A glutamate sits among the hydrophobic side chains of a β-sheet, a negative charge with phenylalanines and isoleucines for neighbours. It marks the site we are looking at today, on an SMI1/KNR4 family protein from Fusobacterium, and our binder is a nanobody of 113 residues. All the structures and binding outcomes here come from computation, and none has been measured.

Here is the target, which may be one domain of the full protein: MVEGKKIIEIKKEIQSILKKKNELFILNNITVDIVTDTLLNYFIVFEKENYFAEIIVGKDEYAPYKFVYFDMIGGNDKIPEILYIWFDNEETTIQDIIENINKALDYFITY

And here is the starting nanobody: DVQLQASGGGSVQAGGSLRLSCVASQNVSDMYEVGWYRQVPGSQRERVALIKKGRTFYAGSVEGRFTISRDNAKNSIYLQMNNLKPEDSAVYYCRAYKDRNYWGQGTQVTVSS

We number sequentially along each chain, without an antibody numbering scheme. That glutamate is the target's E54, and at the start it forms salt bridges with the binder's R47, K52 and R95. Each design makes substitutions in the binder and is compared with the parent sequence, meaning the best one so far.

## Design 1: L50Y

We begin in CDR2 with L50Y, where the leucine only grazes target I73. The calculation sees essentially no difference, so the parent sequence stays. The tyrosine does pack against I73, and binder W103 picks up target D60, but the added contact brings no clear benefit.

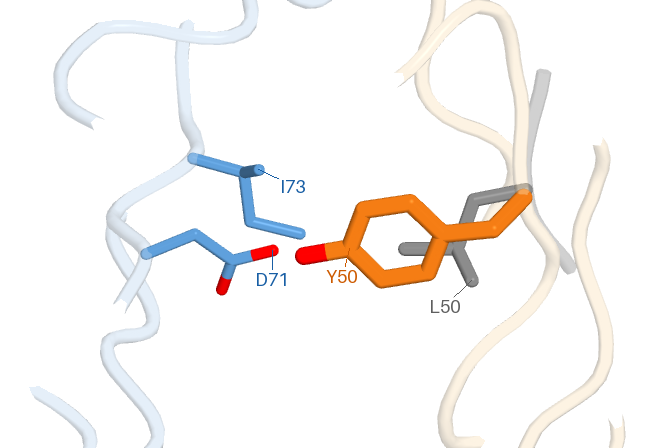
L50Y beside target D71 and I73, with the old side chain gray, the new one orange and target residues blue. Each close-up shows one of several predicted models, with close polar atoms joined by dashes; the discussion ignores those that don't recur across predictions.

## Design 2: R55W/D99H/R100L

In CDR2, R55 rests on target F52 and hydrogen-bonds to the backbone of G75. In CDR3, D99 brushes target T36 and N41, and R100 lies against N41. R55W/D99H/R100L is disfavored by the calculation. No reliable binding arrangement emerges, so we cannot say which substitution is responsible.

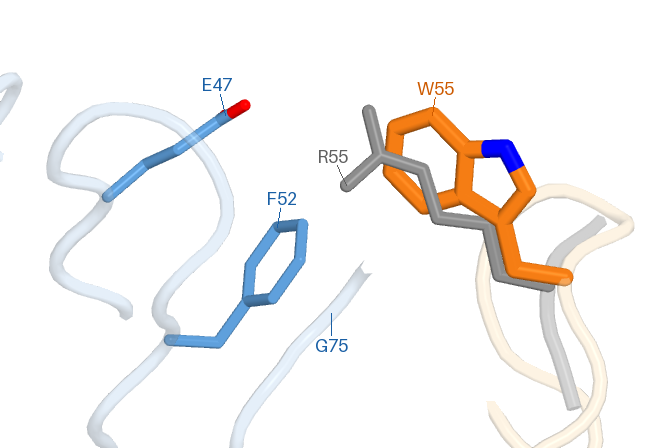
R55W with target E47, F52 and G75.

## Design 3: K52Y

K52Y replaces a CDR2 lysine that packs against target F52 and pairs with E54. It is predicted to be tolerated, with no gain, and we keep the parent sequence. The ring lies on target V45 and F52, while binder L50 gains contact with F52 and R55 loses it. Hydrophobic packing may roughly repay the lost salt bridge.

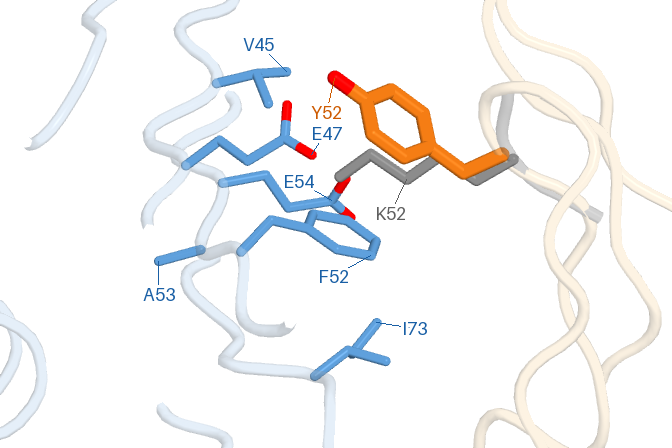
K52Y among target V45, E47, F52, E54 and I73.

## Design 4: R55L/D99F/R100H

With R55L/D99F/R100H we return to the arginine at target F52 and G75, and the CDR3 pair near target T36 and N41. The combination is predicted to diminish binding. The model cannot place this nanobody with confidence. Giving up these charged side chains may be costly, though their roles remain entangled.

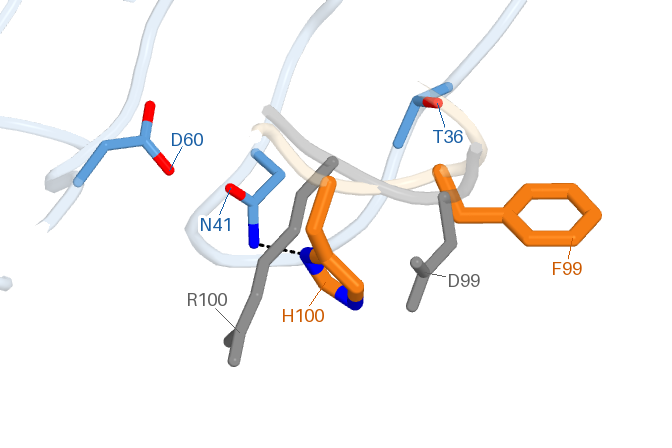
D99F/R100H near target T36, N41 and D60.

## Design 5: T56L/N101K

T56, in CDR2, makes glancing contact with target P80, while N101, in CDR3, packs against target I56 and hydrogen-bonds to Y65. The calculation disfavors T56L/N101K and leaves the binder's position uncertain. A long, charged lysine might fit poorly beside I56, but the leucine could also be at fault.

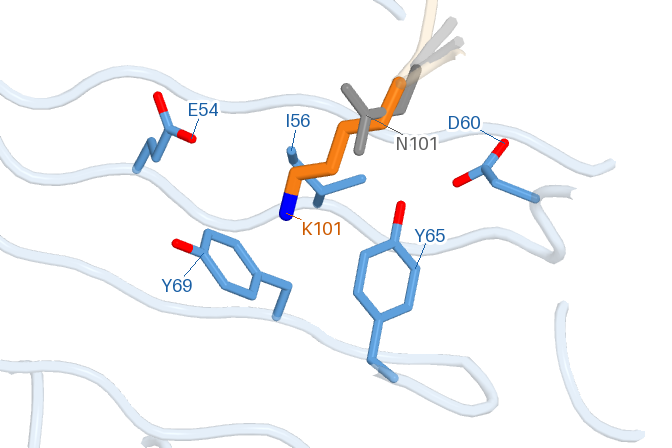
N101K, laid onto the earlier design's pose, with target E54, I56, D60, Y65 and Y69.

## Design 6: E33T/R100P

Next comes E33T/R100P. E33, in CDR1, holds its negative charge close to target E54, and R100 leans on target N41. This pair is predicted to be damaging, and it yields no dependable complex. Removing a repulsion sounds helpful, but proline restricts the backbone and could distort CDR3 enough to outweigh that.

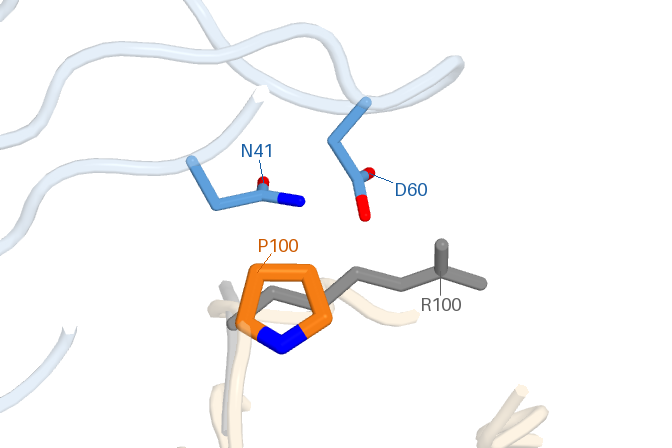
R100P near target N41 and D60.

## Design 7: Y32H/E33Q/F57R

In CDR1, Y32 covers target V35, F43 and V45, and E33 faces target E54. In CDR2, F57 spreads over target F52, I73, G74, G75 and P80. Y32H/E33Q/F57R is predicted to diminish binding. There is no trustworthy structure to inspect, but making these aromatic positions more polar plausibly sacrifices hydrophobic packing.

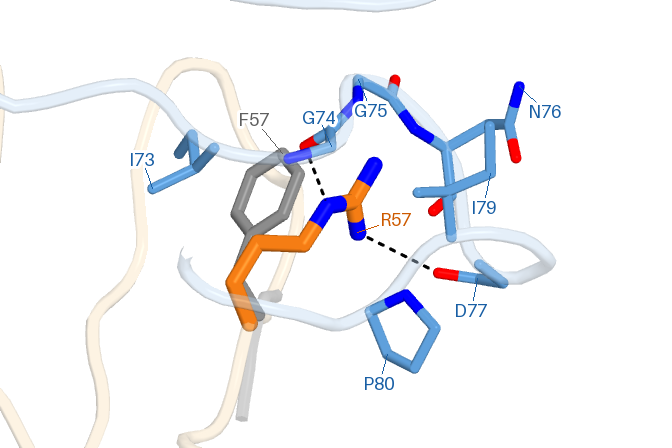
F57R with target I73, G74, G75, N76 and P80.

## Design 8: E33D

E33D shortens the acidic side chain that sits near target E54. Predicted binding is about unchanged, and the parent sequence stands. Binder R47 now packs against target D71, and W103 against D60. The aspartate, however, is still a negative charge close to E54, so any repulsion presumably remains.

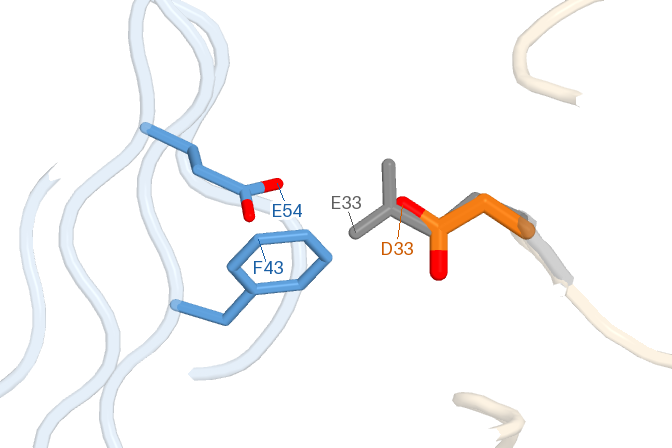
E33D beside target F43 and E54.

## Design 9: Y32F

Y32F takes the hydroxyl off the ring lying on target V35, F43 and V45. The substitution is predicted to be tolerated, without displacing the parent sequence. Phenylalanine covers the same patch, although some CDR2 contacts drop out, including the salt bridge from binder K52 to target E54. The ring appears to matter more than its hydroxyl.

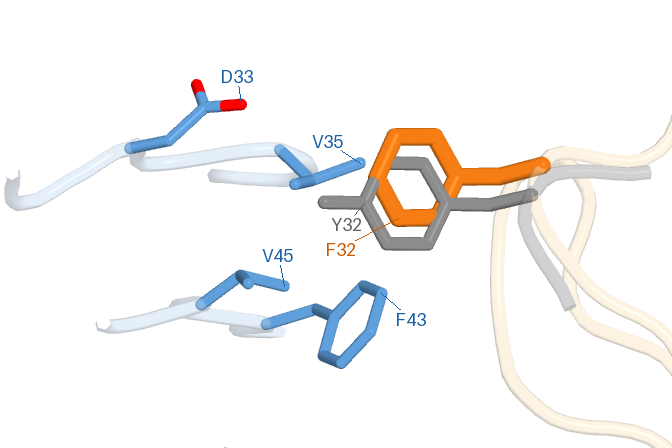
Y32F with target D33, V35, F43 and V45.

## Design 10: Y97L/N101G

Y97L/N101G lies within CDR3. Y97 packs against target T36 and F43 and hydrogen-bonds to T36, while N101 contacts target I56 and Y65. The pair is favored by the calculation and becomes our parent sequence.

L97 sits on target F43 and I56, and G101 only skims D60 and Y65. Elsewhere, binder Y32 and Y37 gain hydrogen bonds to target D33 and Y69, respectively. Binder R47 loses its bridge to target E54, and E33 now lies near target D71 too. Smaller side chains may let the loop settle differently, but we cannot divide the credit.

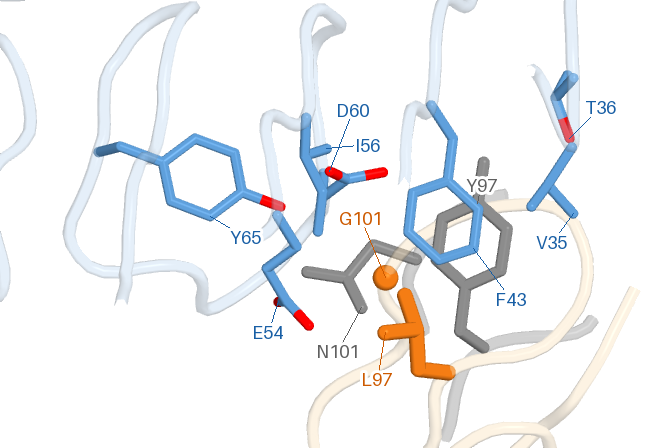
Y97L/N101G with target T36, F43, I56, D60 and Y65.

## Design 11: K52Y

We try K52Y on this new background, where the lysine still contacts target F52 and pairs with E54. This time it is predicted to boost binding, and we carry it forward. The tyrosine packs against target F52 and I73, while binder L97 slips off target I56. Earlier, the ring met V45 and F52 to no advantage, so its value seems to depend on how the rest of the nanobody sits.

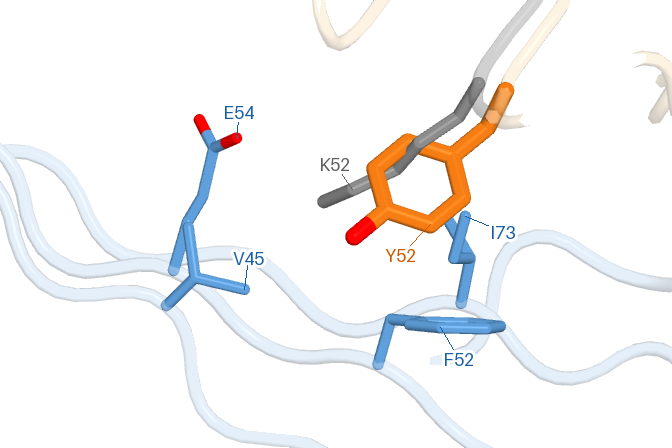
K52Y with target V45, F52, E54 and I73.

## Design 12: L97K/D99E

Back in CDR3, L97 rests on target F43, and the backbone of D99 hydrogen-bonds to target T36. L97K/D99E is strongly disfavored by the calculation, which finds no convincing way to dock it. Lysine brings a charge onto a hydrophobic patch, a plausible cost, although the glutamate may contribute.

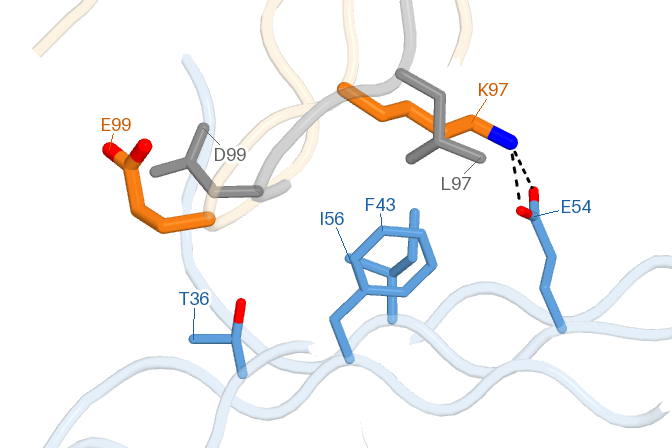
L97K/D99E near target T36, F43, E54 and I56.

## Design 13: L50M

L50 now packs against target I73, and L50M offers a more flexible side chain there. It is predicted to diminish binding. Methionine touches I73 just as leucine does, so the contacts leave this loss unexplained.

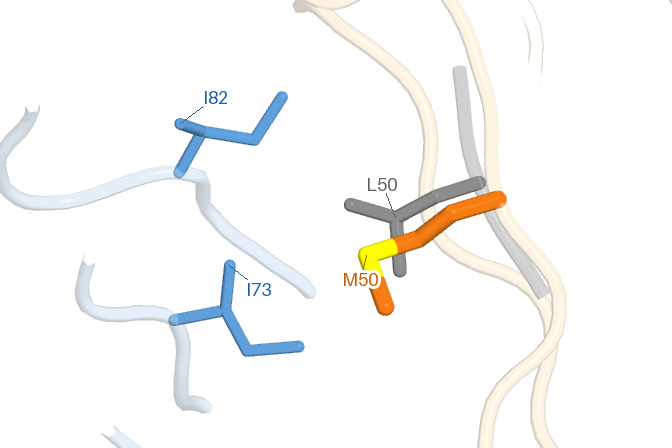
L50M beside target I73 and I82.

## Design 14: E33S/L50Y/T56S

E33 is close to the target's acidic E54 and D71, L50 lies on target I73, and T56 brushes target P80. E33S/L50Y/T56S is predicted to be advantageous, giving us a new parent sequence.

Y50 keeps the I73 contact, and neither serine touches the target consistently. Relief of charge repulsion is an attractive explanation, especially as L50Y alone was neutral earlier. That was another background, though, and E33T and E33Q appeared in disfavored combinations, so the credit belongs to the set.

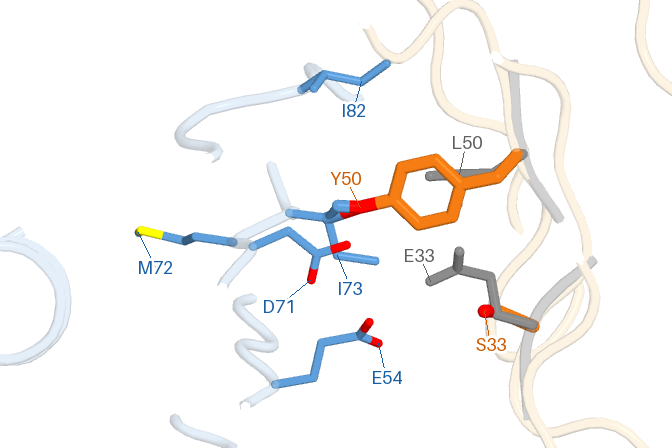
E33S/L50Y with target E54, D71, M72, I73 and I82.

## Design 15: Y58R/R100L

Y58, in CDR2, lightly touches target P80 and E81, and R100 by now forms a salt bridge with target D60. Y58R/R100L is predicted to be severely damaging.

R58 hydrogen-bonds to the backbone of target D77, and L100 packs against target T36 and N41. The D60 bridge is gone, however, along with the links from binder R95, R55 and Y52 to target D71, G75 and I73, respectively. The new contacts seem a poor exchange.

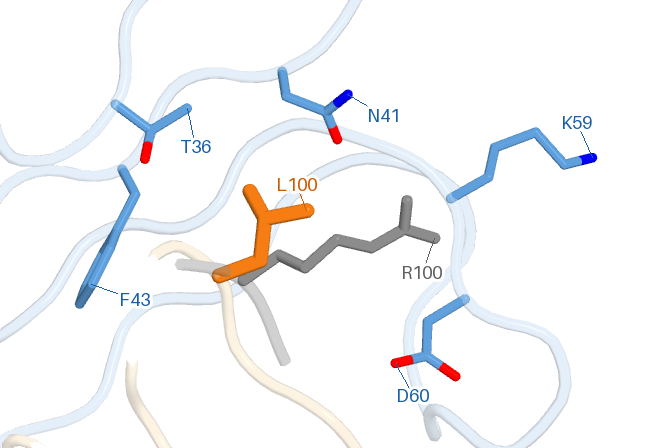
R100L with target T36, N41, F43 and D60.

## Design 16: A59V/R95M

A59, in CDR2, just reaches target I82, while R95, in CDR3, forms salt bridges with target E54 and D71. The calculation strongly disfavors A59V/R95M. Valine still only grazes I82, and methionine hardly reaches target I56. Binder R47 takes up a bridge to E54, but Y52 loses target E47 and I73. Removing a positive charge from the acidic centre is the likeliest cause, though it is not tested alone.

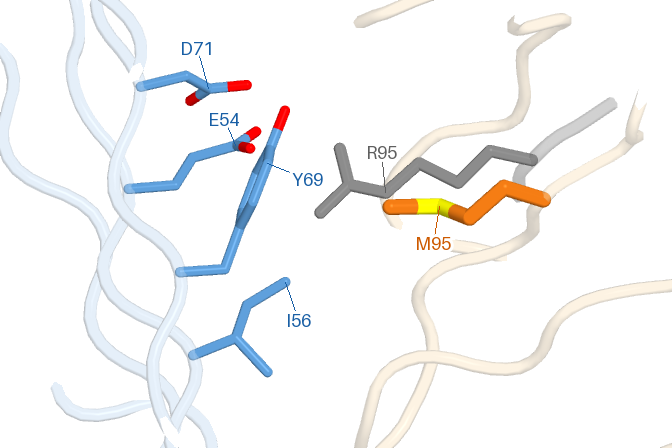
R95M with target E54, I56, Y69 and D71.

## Design 17: Y32H/R100G

Y32H/R100G changes the ring on target V35 and F43 together with the arginine paired with target D60. It is predicted to diminish binding sharply. H32 moves to target F52, G100 makes only faint contact with F43, and binder W103 leaves target Y65. Giving up both hydrophobic cover and a salt bridge probably accounts for the drop.

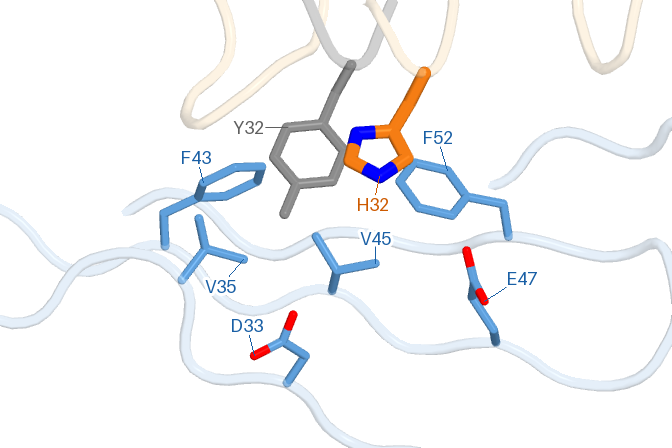
Y32H with target V35, F43, V45 and F52.

## Design 18: Y32H

Here Y32H comes alone, replacing the tyrosine on target V35 and F43. It is disfavored by the calculation. The histidine holds no lasting contact with the target. Since phenylalanine was tolerated earlier, this patch seems to prefer a larger, less polar ring. The loss is milder than with Y32H/R100G, suggesting that removing R100 carries its own cost.

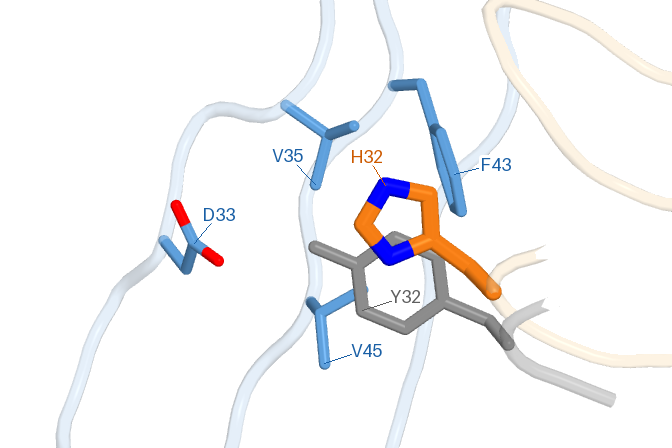
Y32H beside target D33, V35, F43 and V45.

## What this target wants

Our best sequence is design 14, which carries E33S/L50Y/K52Y/T56S/Y97L/N101G: DVQLQASGGGSVQAGGSLRLSCVASQNVSDMYSVGWYRQVPGSQRERVAYIYKGRSFYAGSVEGRFTISRDNAKNSIYLQMNNLKPEDSAVYYCRALKDRGYWGQGTQVTVSS

It is predicted to bind far better than the starting nanobody, with moderate confidence in the modelled interface.

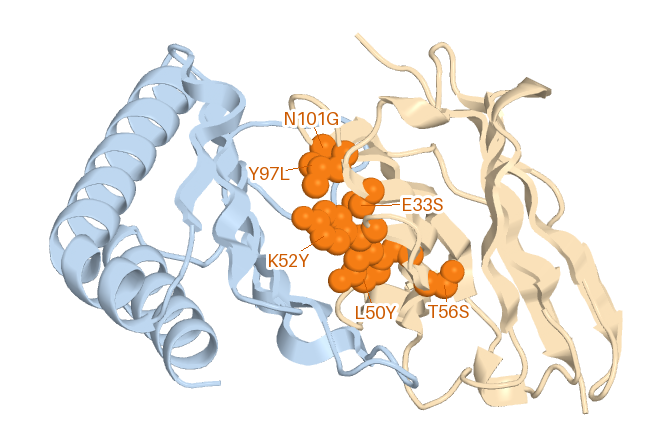
The whole final complex, with the target pale blue, the binder pale orange and side chains that differ from the start as orange spheres.

The predictions favor hydrophobic side chains over the sheet: tyrosine or phenylalanine at binder position 32 for target V35 and F43, leucine at 97 for target F43 and I56, and tyrosines at 50 and 52 around target I73. Y52 also packs on target F52 and hydrogen-bonds to E47, while binder F57 covers target G74 and P80.

They also favor positive charges facing the target's acids: binder R95 at E54 and D71, R47 at D71, and R100 at D60. In the final model, binder K53 pairs with target E47, R55 holds the backbone of target G75 and N76, and framework residues R45, W103 and Q105 meet the target loop around Y62. Of these, R47, K53, R45, W103 and Q105 were never varied. Small, uncharged residues at binder positions 33, 56 and 101 suit the best design, though each arrived with other substitutions.

The calculations argue directly against histidine at 32 and methionine at 50. From combined substitutions, they also caution against a charge at 57 or 97, and against giving up the arginines at 55, 95 and 100.